Interviewer: The target is a glutaredoxin from unclassified Gammaproteobacteria.

Target sequence: MTVEVYTTKTCPYCFAAKDLLQKNKVTYKEYDVSFNPEMRRKLMNKTGLRTVPQVYINGKHVGGFTDLVNYFLANQ

Starting antibody Fv, with heavy (HC) and light (LC) chains each numbered sequentially: VH: EVQLEESGGGLVTPGGSLRLSCAASGYTFTPAMLSWVRQTPEKRLEWVAFIYAYTDSTSYPDTVKGRFTISRDDAKNTLYLQMSSLQSEDTAMYYCTRTTPEMDMYWGRGTTLTVSS VL: QAVVTQESALTTSPGETVTLTCRSSTGAITEDHGVNWVQEKPDHLFTGLIGATSKRMAGVPVRFSGSLIGGKAALTITGAQTEDEAIYFCALWLGYSVVFGGGTKLTVL

Predicted complex (target, then binder):
């Protein structure tokens, strides 16, 4: 399982997403987009969303924190 | 729509303890940050505790760390703040808040704590 | 530790546009700080207005808007109303913590 998370340094729900992944013993790659307007623009173009966190699982966009919670509930 | 109502405030002598409660209603299943924020007599707002619903991760500023404990009871839809070693500087109106993943912040009505001899 | 500064008081008139600002001692405020704006009315009634810098909460009048201007967070009231007389706080998110500004008392005369 390949998990990628796009975050910033100050986003509280980015911290919550990482806590949730760690509690479920899931290894993930973090992409810090703080102060990186080009990466933020690329993320917006890919997702249609301006917000972080944004999570990909096996290359598929899952969404933000709420979507990550729902992903784990659906795959129990 | 989220509705929050605090209770349990009162008058406490220095060194005393008190537990605040916050009843939550009107929410569907959604993850959230739950917190306590206080407004001092000088009208300053200060965060005093956070808890995340799914992970139970908690966070406190240094000013209350070790004295305050945030907790929740999902069966009762209730948030708690256990306070001990209370000092006069803890005198404030205490609010529970709920902040959604979309960063919408909902506030309760507040409950007053007075720490006085 | 970050200090968040707001105007202590502003006066406006019904129908005028007024802008309240919020500044951080640690540098420019960005979208990453997820700024909230909160209104306090008598008797200690707090209502969220804006989250994530610019997102208006449901039920908040459209005359309230949030933005970033010159490294500050801004709350703009376009066409102020007498009921907008209140104290307004901004809040900056710093991970698992939040820092509130000192509040701006808005008077509408």
């Amino acid at each position: 399982m390949t998990v990628e998370v796009y975050t910033t340094k100050t986003c509280p729900y980015c911290f919550a997403a990482k806590d949730l992944l760690q509690k479920n013993k899931v290894t993930y790659k973090e992409y810090d987009v703080s102060f990186n307007p080009e990466m933020r623009r690329k993320l917006m173009n890919k997702t249609g969303l301006r917000t972080v966190p944004q999570v990909y699982i096996n290359g598929k966009h899952v969404g933000g924190f709420t979507d990550l919670v729902n992903y784990f509930l659906a795959n129990q | 729509e989220v509705q929050l109502e605090e209770s349990g405030g009162g008058l406490v002598t220095p060194g005393g303890s008190l537990r605040l409660s916050c009843a939550a209603s009107g929410y569907t299943f959604t993850p959230a940050m739950l917190s306590w924020v206080r407004q001092t007599p000088e009208k300053r707002l200060e965060w005093v505790a956070f808890i995340y619903a799914y992970t139970d991760s908690t966070s406190y500023p240094d000013t209350v760390k070790g004295r305050f404990t945030i907790s929740r009871d999902d069966a009762k839809n209730t948030l708690y703040l256990q306070m001990s070693s209370l000092q006069s500087e803890d005198t404030a109106m205490y609010y529970c808040t709920r902040t959604t993943p979309e960063m919408d912040m909902y506030w309760g009505r507040g409950t007053t704590l007075t720490v006085s001899s | 530790q970050a200090v968040v500064t707001q105007e202590s008081a502003l006066t406006t008139s019904p129908g005028e546009t007024v802008t309240l600002t919020c500044r951080s001692s640690t540098g420019a405020i960005t979208e990453d700080h997820g700024v909230n704006w909160v209104q306090e009315k008598p008797d200690h009634l707090f209502t969220g207005l804006i989250g994530a810098t610019s997102k208006r909460m449901a039920g908040v009048p459209v005359r309230f808007s949030g933005s970033l201007i010159g490294g500050k967070a801004a709350l703009t009231i376009t066409g102020a109303q007498t009921e907008d007389e209140a104290i307004y706080f901004c809040a900056l998110w710093l991970g698992y913590s939040v820092v509130f500004g000192g509040g701006t008392k808005l008077t509408v005369l």

Designer: All structures and binding outcomes here are predictions from modeled complexes, not measurements.

Interviewer: What would you expect from valine in place of HC Met103, valine in place of LC Glu31 and lysine in place of LC Asp32?

Designer: Probably much weaker binding. The variant has no reliable modeled pose. In the parent sequence, Met103 rests against target Pro12 and Tyr13, Glu31 grazes target Arg50, and Asp32 forms a salt bridge with target Arg40. Lysine might repel that arginine, but the mutations cannot be judged separately.

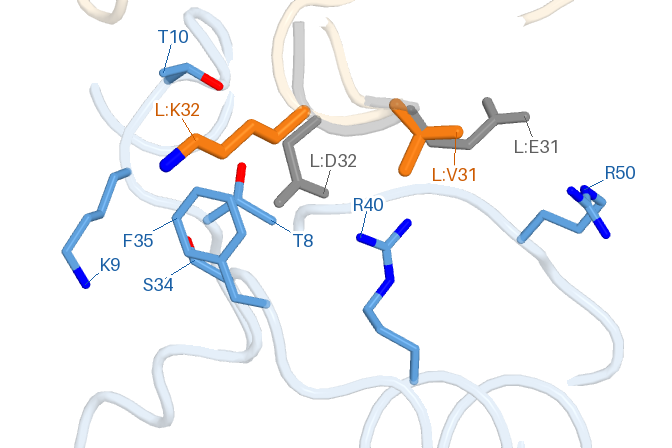
LC Lys32 and Val31, overlaid on the earlier pose near target Thr10, Arg40 and Arg50, with old side chains gray, new ones orange and target residues blue. Throughout, dashed lines are the polar contacts of just the one model drawn; the discussion ignores those that don't recur across predictions.

Interviewer: Does phenylalanine in place of LC Gly34 make a stronger binder or a weaker one?

Designer: Neither; predicted binding is about equal. Glycine has no steady contact, while the ring reaches target Cys11 and Pro12. That added contact is not enough to change the parent sequence.

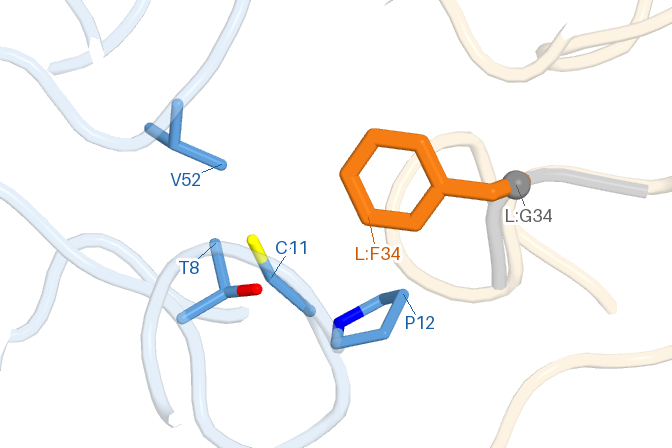
Phenylalanine in place of LC Gly34, with target Cys11, Pro12 and Val52.

Interviewer: Is binding unchanged with isoleucine in place of HC Pro101, valine in place of LC Trp93 and isoleucine in place of LC Leu94?

Designer: No, predicted binding goes down. Ile101 keeps target Tyr13 and adds Phe65, and Ile94 sits closer against target Thr10. Val93 still meets target Pro12, but with far less surface than tryptophan, which may outweigh those gains.

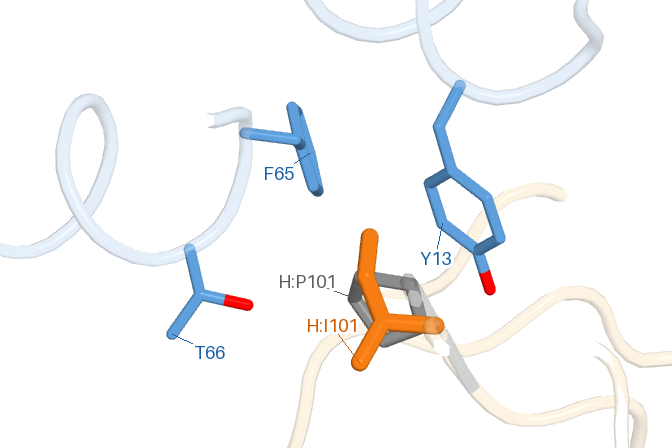
Isoleucine in place of HC Pro101, with target Tyr13, Phe65 and Thr66.

Interviewer: What should tyrosine in place of HC Pro101, glutamate in place of LC Leu94 and alanine in place of LC Tyr96 do to binding?

Designer: Probably weaken it. Tyr101 adds target Phe65, but HC Met103 loses target Tyr13, and position 94 still only brushes target Thr10. Alanine gives up Tyr96's hydrogen bonds to target Asp19 and the Phe15 backbone, a plausible cost even though HC Thr55 picks up Asp19.

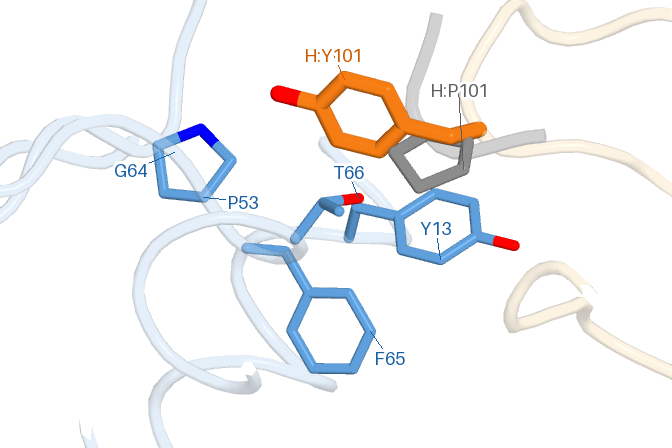
Tyrosine in place of HC Pro101, with target Tyr13, Phe65 and Thr66.

Interviewer: Is the variant with serine in place of LC Asp32 stronger or weaker?

Designer: Neither, by prediction. Serine loses the salt bridge to target Arg40, keeps the Thr8 contact and the backbone hydrogen bond to Thr10, and adds another bond to Thr10. The charge seems replaceable, but the parent sequence stays.

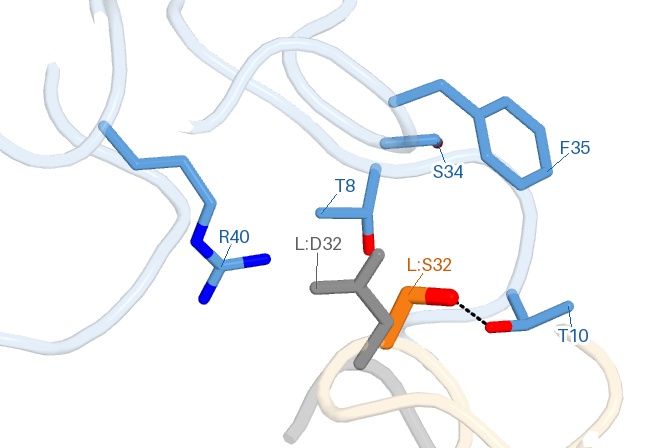
Serine in place of LC Asp32, with target Thr8, Thr10 and Arg40.

Interviewer: Does methionine in place of LC Trp93 leave binding unchanged?

Designer: No, modeled binding drops. Both touch target Pro12, but proline stacks well against aromatic faces, and a flexible chain is probably a poor substitute for tryptophan's broad rings.

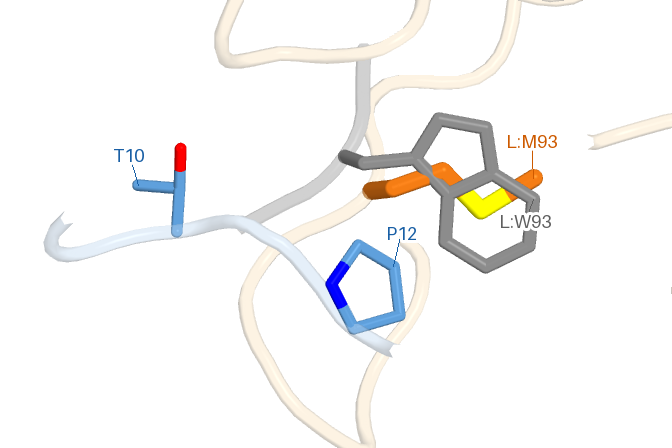
Methionine in place of LC Trp93, with target Thr10 and Pro12.

Interviewer: What would you expect tyrosine in place of HC Phe29 to do?

Designer: Probably nothing. Neither residue makes steady contact with the target. LC Thr30 picks up target Phe35 without evident benefit, and the mutation is left behind.

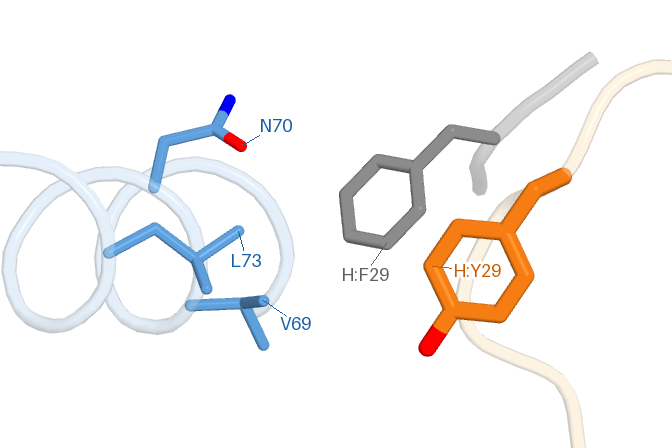
Tyrosine in place of HC Phe29, with target Val69, Asn70 and Leu73.

Interviewer: Do methionine in place of HC Tyr54, proline in place of LC Glu31 and glutamine in place of LC Asp32 give a stronger binder or a weaker one?

Designer: A weaker one, as modeled. Met54 keeps target Val69, Pro31 loses the slight touch on target Arg50, and Gln32 lies against target Arg40 without a salt bridge. LC His33 and Tyr96 gain contacts, but HC Tyr52 loses its hydrogen bond to the target's Pro12 backbone. No single cause stands out.

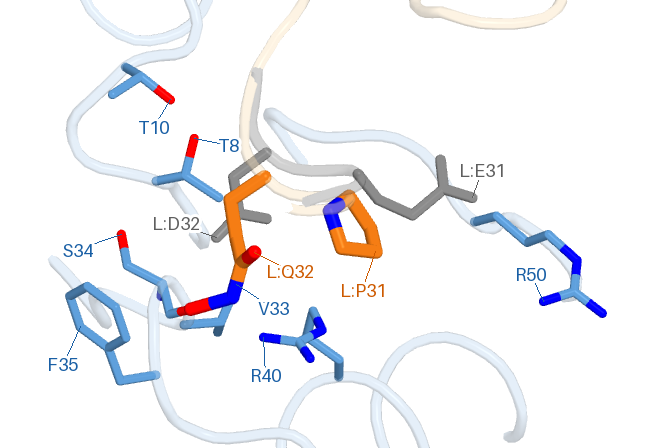
Glutamine in place of LC Asp32 and proline in place of LC Glu31, with target Thr8, Ser34, Arg40 and Arg50.

Interviewer: Is binding unchanged with isoleucine in place of LC Trp93?

Designer: No, predicted binding falls. Isoleucine still meets target Pro12 and LC Leu94 settles against target Thr10, but HC Tyr52 loses its bond to Pro12. Hydrophobicity alone apparently cannot replace tryptophan's shape.

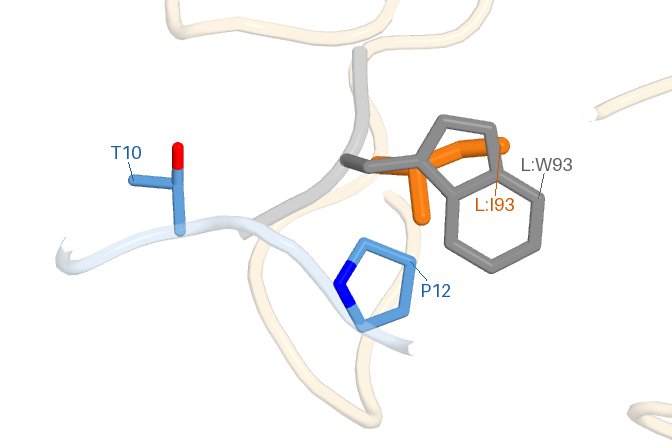
Isoleucine in place of LC Trp93, with target Thr10 and Pro12.

Interviewer: What should asparagine in place of LC His33 do to binding?

Designer: Probably strengthen it, so this becomes the parent sequence. Both residues merely skim target Thr10, while neighboring LC Asp32 gains contact with target Ser34. The smaller side chain may let the loop settle better, though its own contacts don't explain the gain.

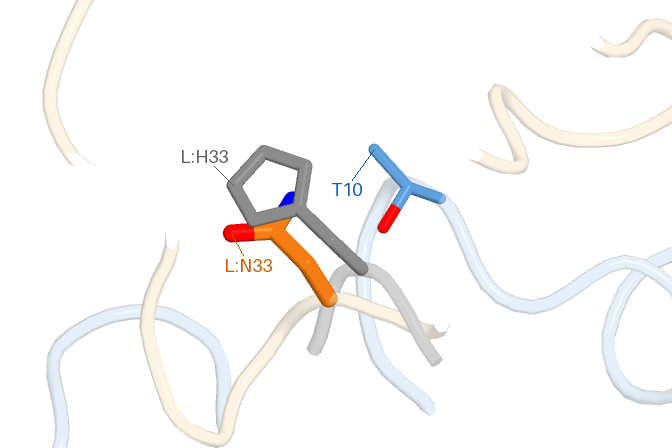
Asparagine in place of LC His33, with target Thr10.

Interviewer: Is the variant with glutamate in place of LC Asp32 stronger or weaker?

Designer: Weaker, by prediction. The salt bridge to target Arg40 survives, but the Thr8 contact goes, and a hydrogen bond to the Phe35 backbone gives way to simple contact. With the charge unchanged, the extra length probably spoils the fit.

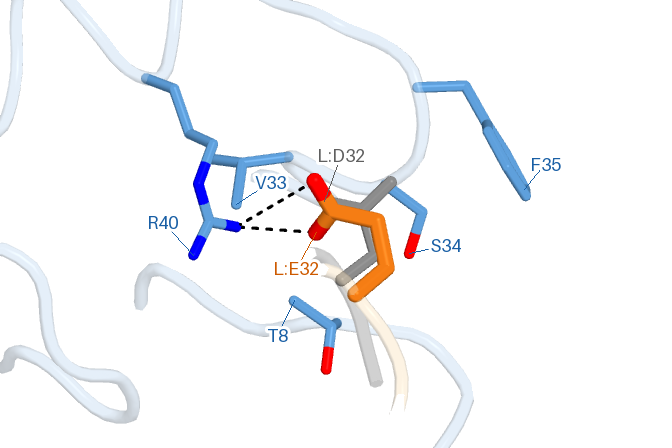
Glutamate in place of LC Asp32, with target Thr8, Phe35 and Arg40.

Interviewer: Do methionine in place of HC Tyr52, tryptophan in place of HC Pro101 and threonine in place of LC Trp93 leave binding unchanged?

Designer: No, computed binding declines. Met52 gains target Tyr13 but loses the hydrogen bond to Pro12. Trp101 adds target Thr66 and a backbone hydrogen bond to Tyr13. Thr93 offers Pro12 little surface, so shrinking that position is again a suspect.

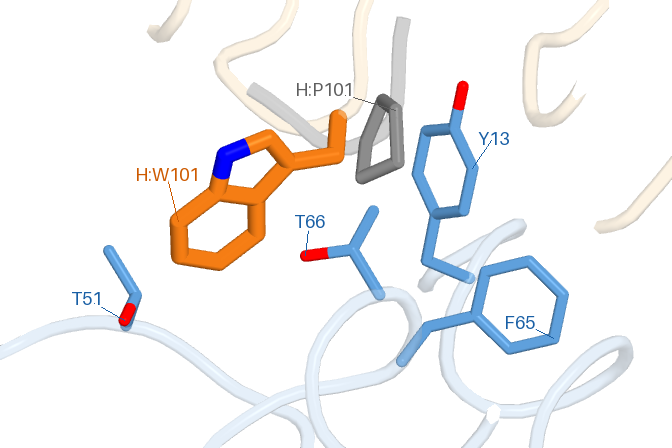
Tryptophan in place of HC Pro101, with target Tyr13, Phe65 and Thr66.

Interviewer: What would you expect arginine in place of LC Tyr96 to do to binding?

Designer: Probably strengthen it, and it joins Asn33 in the parent sequence. Tyrosine lies against target Phe15 and hydrogen-bonds to its backbone. Arginine gives up that bond but keeps the contact and forms a salt bridge with target Asp19. Its long stem and charged tip seem to suit a ring beside an acid.

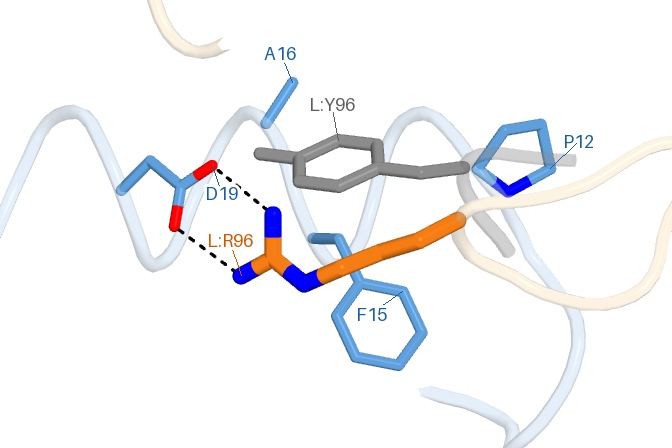
Arginine in place of LC Tyr96, with target Phe15 and Asp19.

Interviewer: Do arginine in place of HC Ser57, aspartate in place of LC Gly95 and leucine in place of LC Arg96 make a stronger binder or a weaker one?

Designer: A much weaker one, as predicted. Leu96 keeps target Phe15 but loses the Asp19 salt bridge, which Arg57 takes over where serine had a hydrogen bond. Asp95 loses glycine's backbone-to-backbone bond with target Thr10, and HC Thr55 leaves target Leu20. Glycine may allow a loop shape that aspartate resists, though it isn't varied alone.

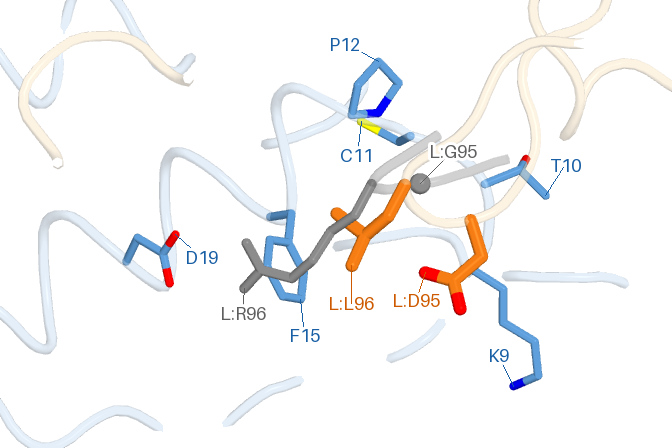
Aspartate in place of LC Gly95 and leucine in place of LC Arg96, with target Thr10, Phe15 and Asp19.

Interviewer: Does tyrosine in place of HC Met33 leave binding unchanged?

Designer: No, predicted binding falls sharply. Tyrosine keeps methionine's contacts with target Pro12 and Tyr13, adding Ala16 and a hydrogen bond to the Pro12 backbone. But HC Tyr52 loses its own bond there, HC Pro31 loses target Thr66, and LC Asp32 loses target Ser34. The rigid ring probably crowds the center of the interface.

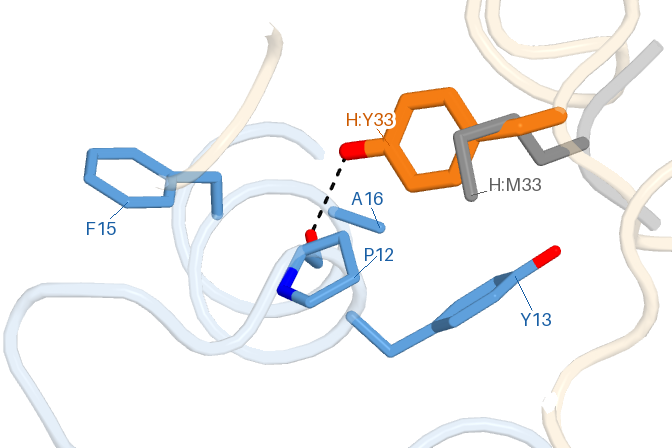
Tyrosine in place of HC Met33, with target Pro12, Tyr13 and Ala16.

Interviewer: What should phenylalanine in place of LC Gly34 do to binding in the current parent sequence?

Designer: Probably nothing, so glycine stays. The ring again reaches target Cys11 and Pro12, but LC Asp32 loses target Ser34 and its bond to the Phe35 backbone. Gain and loss may cancel.

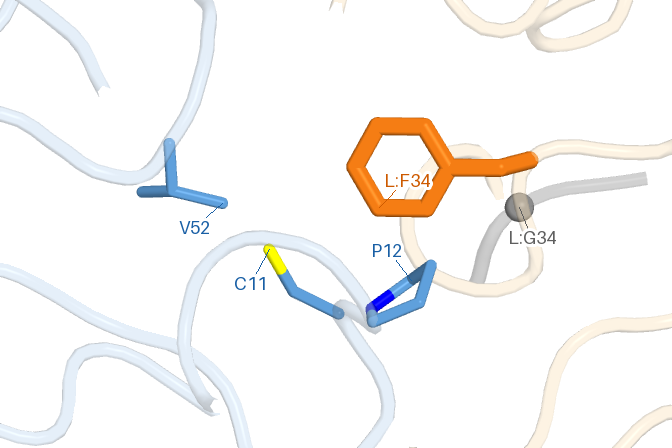
Phenylalanine in place of LC Gly34, with target Cys11, Pro12 and Val52.

Interviewer: Is the variant with histidine in place of LC Trp93 stronger or weaker?

Designer: Weaker, as modeled. Histidine touches target Pro12, but HC Met33 loses that proline, and LC Asp32 loses its hold on target Ser34 and Phe35. A small polar ring seems insufficient, perhaps because tryptophan also supports its neighbors.

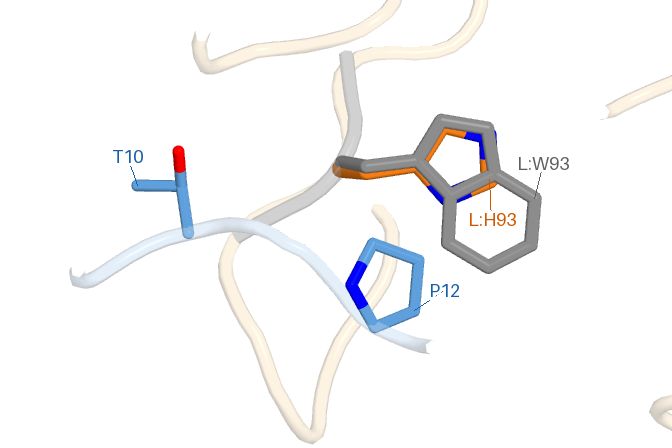
Histidine in place of LC Trp93, with target Thr10 and Pro12.

Interviewer: Is binding unchanged with glutamate in place of HC Ala53, proline in place of LC Asp32 and phenylalanine in place of LC Gly34?

Designer: No, predicted binding goes up, and all three carry forward. Glu53 just grazes target Phe65, which alanine doesn't. Pro32 nestles against target Thr8, Ser34 and Arg40, and its backbone bonds to Thr8 rather than Thr10. Aspartate's salt bridge goes, but LC Glu31 now pairs with Arg40, and LC Asn33 hydrogen-bonds to Thr10. Phe34 covers target Cys11, Pro12 and Val52. Since phenylalanine alone is neutral, the mutations may cooperate, but none can take the credit.

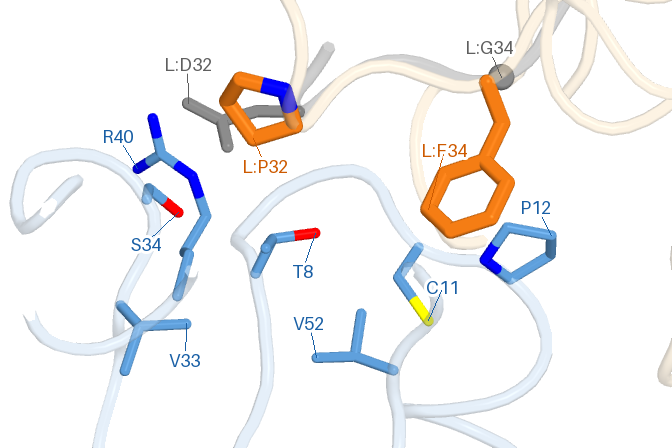
Proline in place of LC Asp32 and phenylalanine in place of LC Gly34, with target Thr8, Pro12, Arg40 and Val52.

Interviewer: Which design is best overall?

Designer: That last variant, with HC Glu53 and LC Pro32, Asn33, Phe34 and Arg96. It has a confidently modeled interface and is predicted to bind far better than the start.

Final sequence: VH: EVQLEESGGGLVTPGGSLRLSCAASGYTFTPAMLSWVRQTPEKRLEWVAFIYEYTDSTSYPDTVKGRFTISRDDAKNTLYLQMSSLQSEDTAMYYCTRTTPEMDMYWGRGTTLTVSS VL: QAVVTQESALTTSPGETVTLTCRSSTGAITEPNFVNWVQEKPDHLFTGLIGATSKRMAGVPVRFSGSLIGGKAALTITGAQTEDEAIYFCALWLGRSVVFGGGTKLTVL

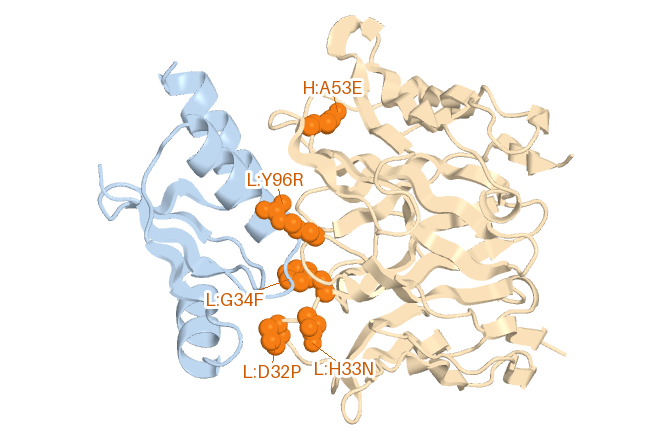
The whole final complex, with the target pale blue, the binder pale orange and side chains that differ from the start as orange spheres.

Interviewer: What does this target want from a binder?

Designer: The predictions favor close, uncrowded cover of target Pro12 and Tyr13: tryptophan at LC 93 and flexible methionine at HC 33, alongside HC Tyr52, Pro101 and Met103. They favor arginine at LC 96, spanning target Phe15 and Asp19, and retain LC Gly95 for its backbone bond to target Thr10.

Along the target's Thr8 and Thr10, they favor compact residues at LC 32 and 33. The best design pairs these with LC Phe34 over target Val52 and an acid at LC 31 for target Arg40 and Arg50.

They disfavor shrinking LC Trp93, putting tyrosine at HC 33 or lengthening LC 32. An added contact is a doubtful gain whenever it costs the neighbors theirs.